Engineer: The target is a DUF2179 domain-containing protein, with this sequence: MLDKMHFQNINMTAMIFTKNKEIQKVIMKEMGRGVTYWKGAGAYTNTDTYILLTVINKYEEDQIRRIVEAQDPHAFVILSEGMRVSGNFERRL

The starting minibinder is: MPLTKEERERYEFKADGFGVGIDFLEKLLKNIDKNIAKVERLMKKLPKDDPKYKFLKSINQELHGNKEYAKDLLPRFKELKKIPEEILKQ

Computed backbone of the complex, before any changes:
């Protein structure tokens, strides 16, 4: 949990675990944030699982959680101290 | 009380999410290590006041930051994956 006394411009990395990769389009449209994704096979569900990565500021946490829940109620979000996502992490499927 | 079908499906998805996350972080770390090695080799060939050196130094700092992020997160995902896995054993 971040100390409330340090609010300045802290970037956060949002990792979104979802079956619905189209969430990336909603994030780009509604938040203006770039999104990179990773795809892996789920051993328990036998379905693909997507990890969407985007950098947000701390004031956007509620907005991204609302978008994700609306698009995929089973999805979950992990927020952590910002990783700068640049270059070529995008994986084509 | 046994898990409902819906509860079981949620825990299965969480376990898969962390599993895929672990695979992603492991592959990311290997890629970062390769890029760090390349960038540091290129930097050694340049004077420290060269604009190319300064650009590569900023890239190297970003790579090291991303490495530390992934190294911190990987064991957390491994621990978090255990939670749904233990629940699914019920």
């Amino acid at each position: 949990m971040l100390d409330k006394m340090h609010f300045q411009n802290i970037n956060m990395t949002a990792m979104i675990f979802t079956k619905n990769k189209e969430i990336q389009k909603v994030i780009m449209k509604e938040m203006g944030r770039g999104v990179t994704y990773w795809k892996g096979a789920g051993a328990y569900t036998n379905t693909d699982t997507y990890i969407l990565l985007t950098v947000i500021n701390k004031y956007e946490e509620d907005q991204i959680r609302r978008i994700v829940e609306a698009q995929d109620p089973h999805a979950f979000v992990i927020l952590s101290e910002g990783m700068r996502v640049s270059g070529n992490f995008e994986r084509r499927l | 009380m046994p898990l409902t079908k819906e509860e079981r499906e949620r825990y299965e998805f969480k376990a898969d999410g962390f599993g895929v996350g672990i695979d992603f972080l492991e592959k990311l770390l290997k890629n970062i290590d390769k890029n760090i090695a390349k960038v540091e080799r290129l930097m050694k060939k340049l004077p420290k006041d060269d604009p190319k050196y300064k650009f590569l130094k900023s890239i190297n700092q970003e790579l090291h930051g991303n490495k530390e992020y992934a190294k911190d997160l990987l064991p957390r995902f491994k621990e978090l994956k255990k939670i749904p896995e233990e629940i699914l054993k019920q």

Analyst: Every structure and outcome here is computed rather than measured.

Engineer: Does replacing F with Q at binder position 13, together with F to V at position 24, compromise recognition of the target?

Analyst: Yes, predicted recognition is severely compromised, so the starting design remains the parent sequence. Both rings sit on helix 1. F13 lies against the target's F17, T18, K19, T49, H74 and F76, and F24 against its M15, W38, I51 and L53. The variant cannot be placed reliably. Polar glutamine and short valine probably cover these largely nonpolar patches poorly, though their effects cannot be separated.

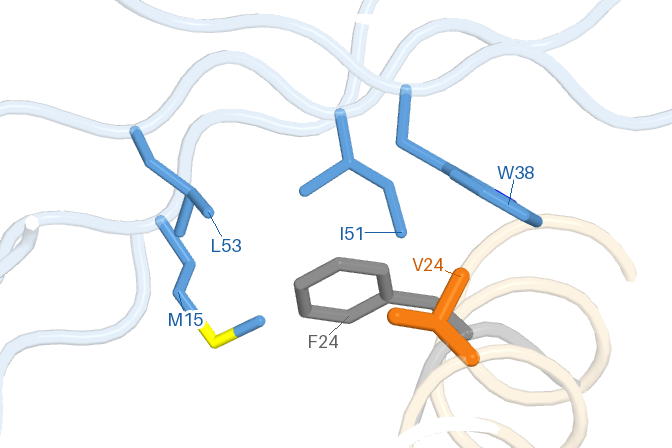
F to V at position 24, laid onto the parent's pose, with the old side chain gray, the new one orange and target M15, W38, I51 and L53 blue. Only one of the repeated predictions is pictured each time, with dashes for its possible hydrogen bonds; the text goes by what most predictions agree on, which may be fewer bonds.

Engineer: With G to W at position 21 and E to Y at position 62, is the binder stronger or weaker than the parent sequence?

Analyst: Far weaker in the prediction, and neither replacement is kept. G21, on helix 1, grazes target F17 and I51, while E62, on helix 2, forms a salt bridge with target R84 and a hydrogen bond with S86. No dependable arrangement emerges afterward. Tryptophan may not fit where glycine does, but losing the charge could also matter.

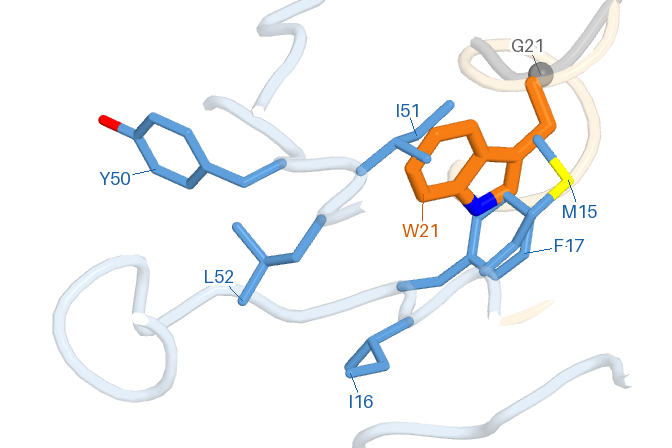
G to W at position 21, overlaid on the parent's pose, with target M15, F17 and I51.

Engineer: Will L to F at position 88 let the binder engage the target more strongly?

Analyst: Yes, it is predicted to, and this becomes the parent sequence. Both side chains rest against target Y44 from the end of helix 2, but now binder K89 also touches and hydrogen-bonds to Y44. An aromatic partner may suit that tyrosine and help position the lysine.

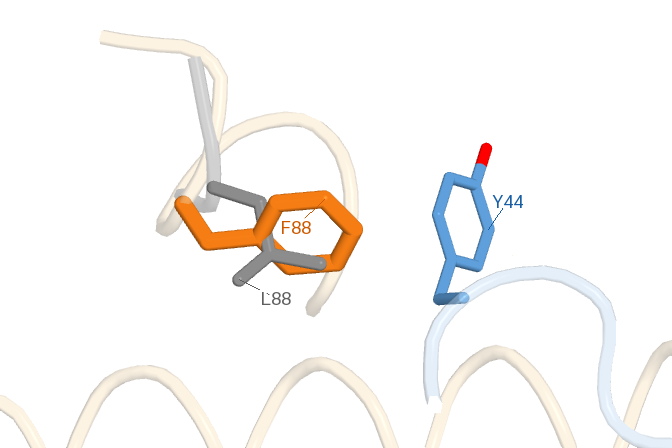
L to F at position 88, with target Y44.

Engineer: Does A to T at position 70 compromise recognition?

Analyst: No, modelled recognition is essentially unaffected, and the parent keeps alanine. This helix 2 residue goes from no consistent contact to brushing target M83. Contacts appear elsewhere, including a salt bridge from binder K38 to target E90, while helix 1 loses some packing on target F17, F76 and I78. These shifts may cancel.

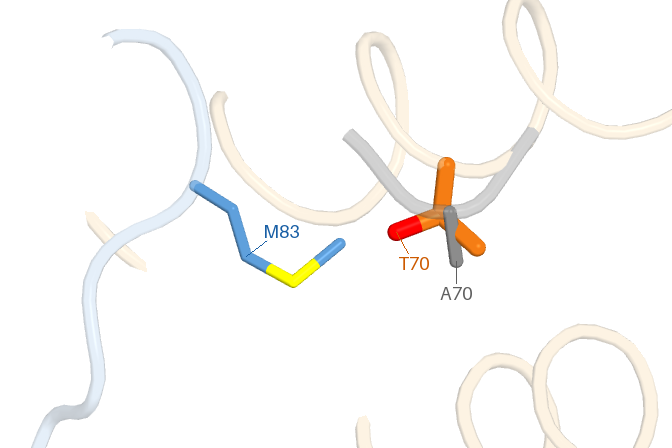
A to T at position 70, with target M83.

Engineer: Which better describes Y to A at position 69, a stronger binder or a weaker one?

Analyst: A stronger one, as computed, and it is carried forward. On helix 2, Y69 hydrogen-bonds to target S80 and lies against S80, G82 and M83. Alanine gives up S80 but keeps G82 and M83. A small side chain may let the helix settle more comfortably, outweighing the lost bond.

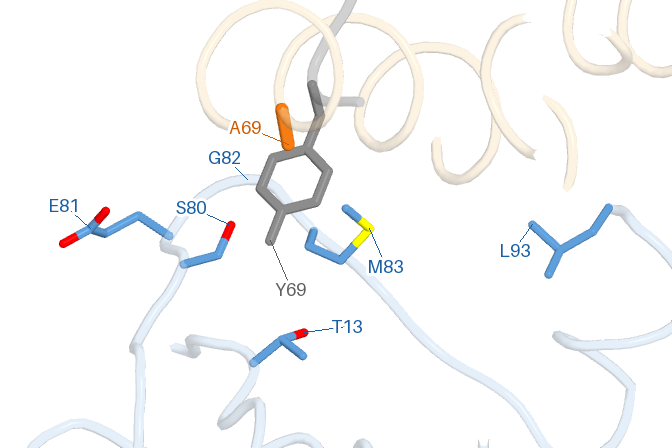
Y to A at position 69, with target S80, G82 and M83.

Engineer: Will L to N at position 28 strengthen engagement?

Analyst: No, expected binding is about the same, so the parent sequence stands. Leucine, on helix 1, skims target M83 and F89, whereas asparagine finds no steady partner. Binder N35 and K38 gain contact with target F89, and K38 pairs with target E90, without a clear net benefit.

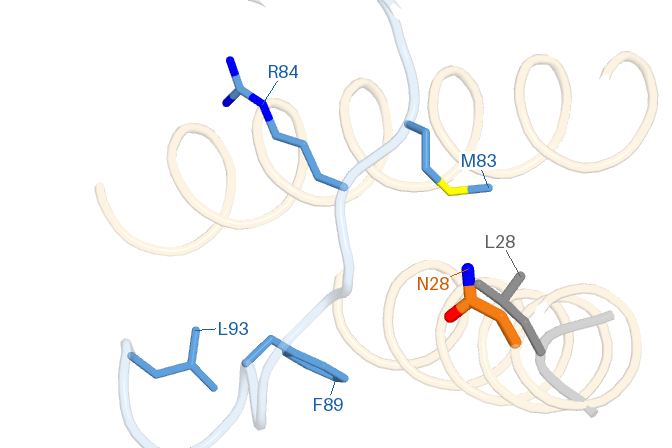
L to N at position 28, with target M83, R84, F89 and L93.

Engineer: Does K to E at position 38 compromise recognition?

Analyst: Yes, predicted recognition suffers, and lysine stays. Neither residue holds a steady target contact from this helix 1 site, so the contacts don't explain it. Since K38 pairs with target E90 in some variants, repulsion between glutamates is one possibility.

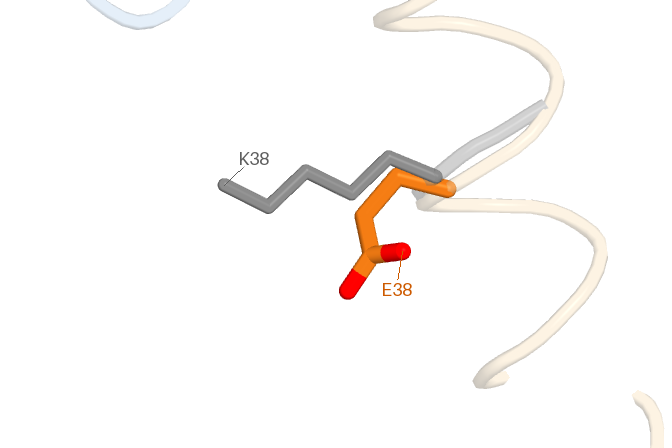
K to E at position 38, with no target residue near enough to draw.

Engineer: Does E to D at position 62 make a stronger binder or a weaker one?

Analyst: A weaker one, by prediction, so it is dropped. In this parent E62 lies against target R84, while aspartate only grazes R84 and S86. The charge is unchanged, which suggests that glutamate's extra reach matters.

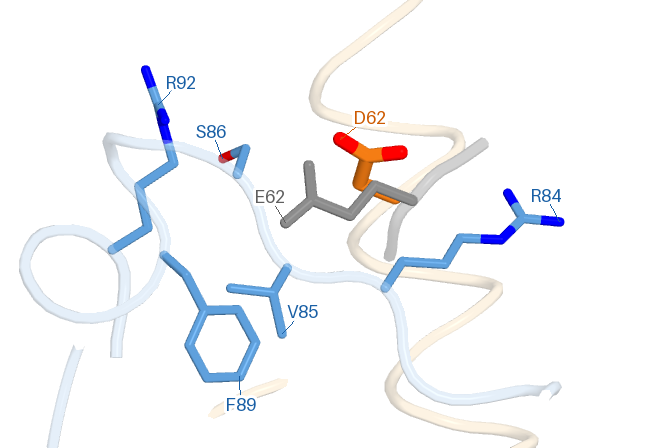
E to D at position 62, with target R84, S86 and R92.

Engineer: Will E to D at position 6, along with L to N at position 28, let the binder engage more strongly?

Analyst: Yes, computed binding improves, and both enter the parent sequence. Early in helix 1, E6 has no stable contact, while D6 just reaches target H74. N28 now hydrogen-bonds to the backbone of target R84 and S86, which leucine's side chain cannot do. Binder N35 and K38 again pick up target F89, and K38 bridges to E90. N28 alone makes little difference to the same parent, so D6 appears to contribute, but whether it would help by itself is unknown.

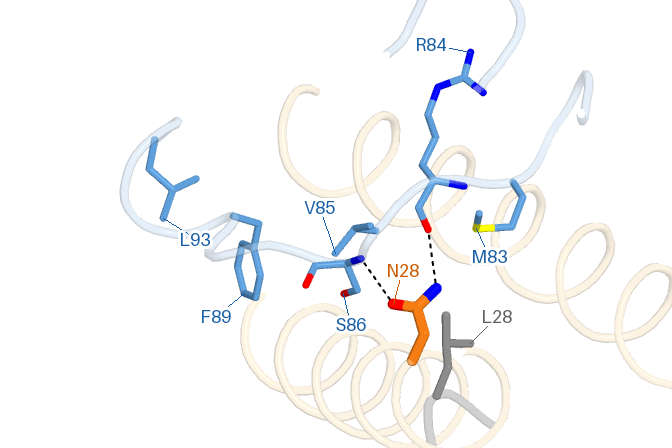
L to N at position 28, with target M83, R84, V85 and S86.

Engineer: Do K to R at position 14 and G to A at position 17 compromise recognition?

Analyst: Yes, modelled recognition declines, and both are discarded. On helix 1, arginine retains lysine's contact with target F76. G17 lightly touches target F17, T49 and F76, whereas alanine presses against F17 and F76. Farther away, binder L56 loses target F89. The added methyl might nudge the binder out of position, but this step isolates neither replacement.

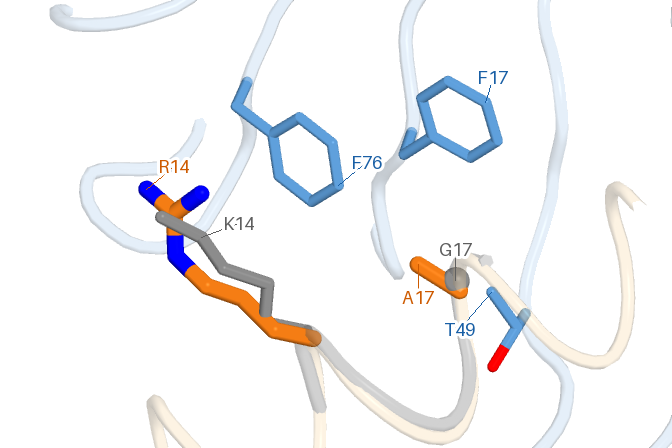
G to A at position 17 and K to R at position 14, with target F17, T49 and F76.

Engineer: Is the variant with L to F at position 63 stronger or weaker than the parent sequence?

Analyst: It is predicted to be weaker, so leucine remains. L63, on helix 2, brushes target S86. Phenylalanine makes no lasting contact, and binder L56 comes off target F89. The larger ring may disturb nearby packing while adding none with the target.

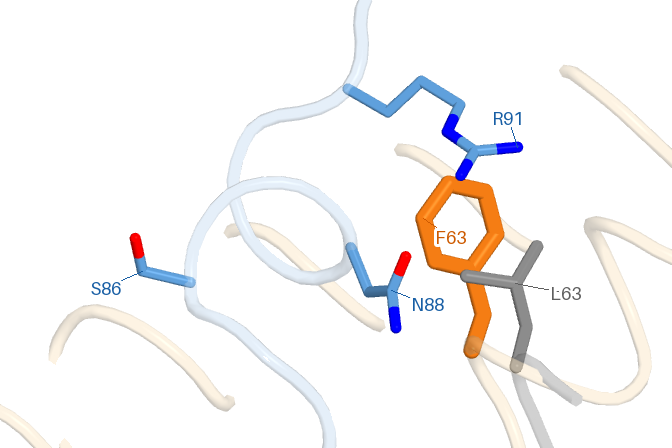
L to F at position 63, with target S86, N88 and R91.

Engineer: Will V to G at position 20, with N to Q at position 35, strengthen engagement?

Analyst: No, expected binding is much weaker, and the parent is unchanged. Both sit on helix 1. V20 covers target G40, T49 and I51, while N35 hydrogen-bonds to target S86 and the G87 backbone and leans on F89. The variant has no trustworthy placement. Glycine removes packing and tends to loosen helices, and glutamine may overreach those bonds, so either could be responsible.

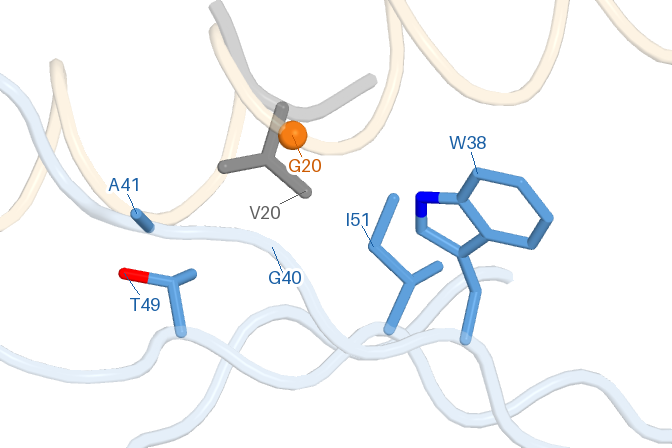
V to G at position 20, superimposed on the parent's pose, with target G40, T49 and I51.

Engineer: Do E to P at position 12 and G to E at position 21 compromise recognition?

Analyst: Yes, predicted recognition falls sharply, and neither is adopted. In the parent, E12 rests on target Y44 and G21 sits close to target F17 and I51. How the variant would dock is uncertain. Proline could distort helix 1, and glutamate could push a charge into a tight nonpolar spot. Both steps that replace G21 fare badly, but each includes another replacement.

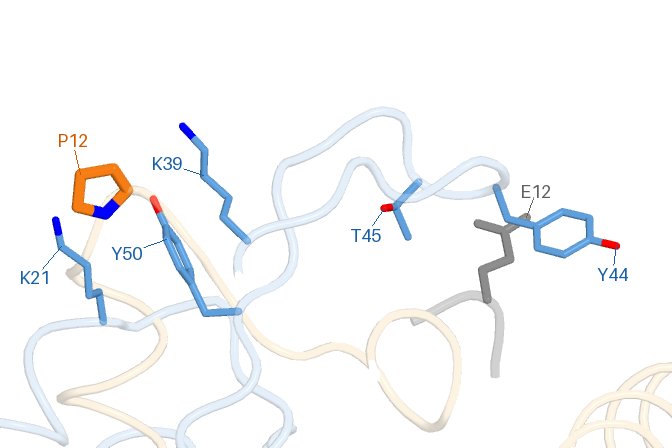
E to P at position 12, laid onto the parent's pose, with target Y44 and T45.

Engineer: On the present parent, does A to T at position 70 give a stronger binder or a weaker one?

Analyst: A stronger one, as modelled, and it becomes the parent sequence. Alanine and threonine both merely graze target M83, while binder F55 loses target R92 and binder L56 loses target L93, so the contacts don't account for the gain. The same replacement is neutral on an earlier parent, suggesting that its value depends on the surrounding sequence.

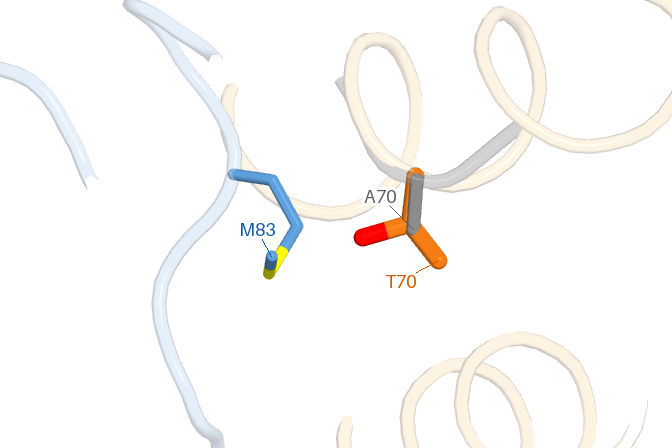
A to T at position 70, beside target M83.

Engineer: Will N to H at position 31 let the binder engage more strongly?

Analyst: No, about as strongly in the prediction, and asparagine stays. N31, on helix 1, touches target S86 and hydrogen-bonds to its backbone. Histidine keeps that, adding a further bond to S86 and contact with G87. Binder F55 regains target R92, but binder F13 loses target H74. Extra local contacts need not improve the whole interface.

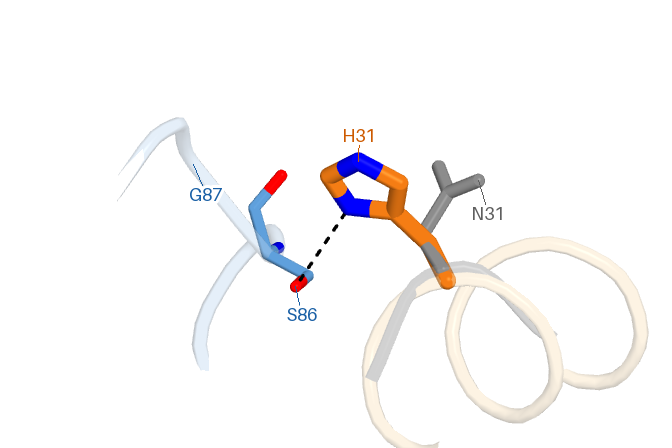
N to H at position 31, with target S86 and G87.

Engineer: Does A to L at position 69 compromise recognition?

Analyst: Yes, computed recognition is far poorer, so alanine is retained. Leucine keeps target M83 but loses G82. Binder F24 also loses target M83 and V85, and binder N28 loses its bond to the target's R84 backbone, although binder F55 and L56 regain target R92 and L93. Alanine outperforms both tyrosine and leucine, which suggests that bulk here holds the binder off this stretch of the target.

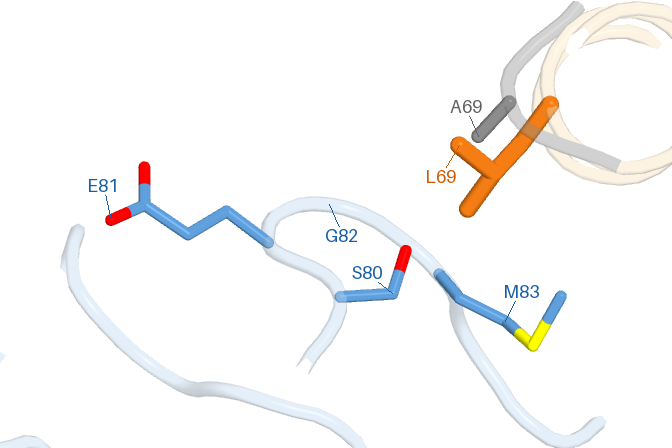
A to L at position 69, with target S80, E81, G82 and M83.

Engineer: Which design comes out best overall?

Analyst: The one combining E to D at position 6, L to N at position 28, Y to A at position 69, A to T at position 70 and L to F at position 88. It is predicted to bind far better than the start: MPLTKDERERYEFKADGFGVGIDFLEKNLKNIDKNIAKVERLMKKLPKDDPKYKFLKSINQELHGNKEATKDLLPRFKELKKIPEEIFKQ

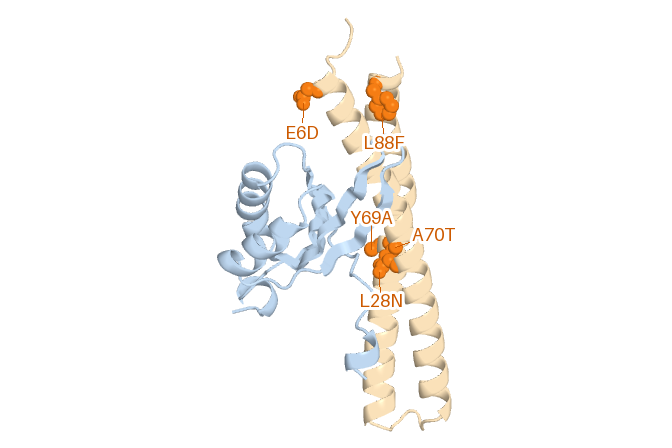
The final complex, with the target pale blue, the binder pale orange and the side chains that differ from the start as orange spheres.

Engineer: What does this target want from a binder?

Analyst: The predictions favor a nonpolar face, with binder F13, F18, V20, F24 and F77 covering the target's strands around M15, F17, W38, I51, F76 and I78. At the target's Y44 loop, they favor an aromatic residue at binder position 88, alongside hydrogen bonds from binder D16, E85 and K89.

Along target G82 to S86, they favor small alanine at binder position 69 and, in the final context, threonine at 70, with binder N28, N31, N35 and N66 supplying hydrogen bonds. Histidine is tolerated at 31. Binder K38 and E62 pair with target E90 and R92 in the final design.

They disfavor bulky residues at binder position 69, phenylalanine at 63, a reversed charge at 38 and a shorter acid at 62. More tentatively, because the evidence comes from paired replacements, they favor keeping glycine at 17 and 21, preserving the nonpolar side chains at 13, 20 and 24, and avoiding proline at 12.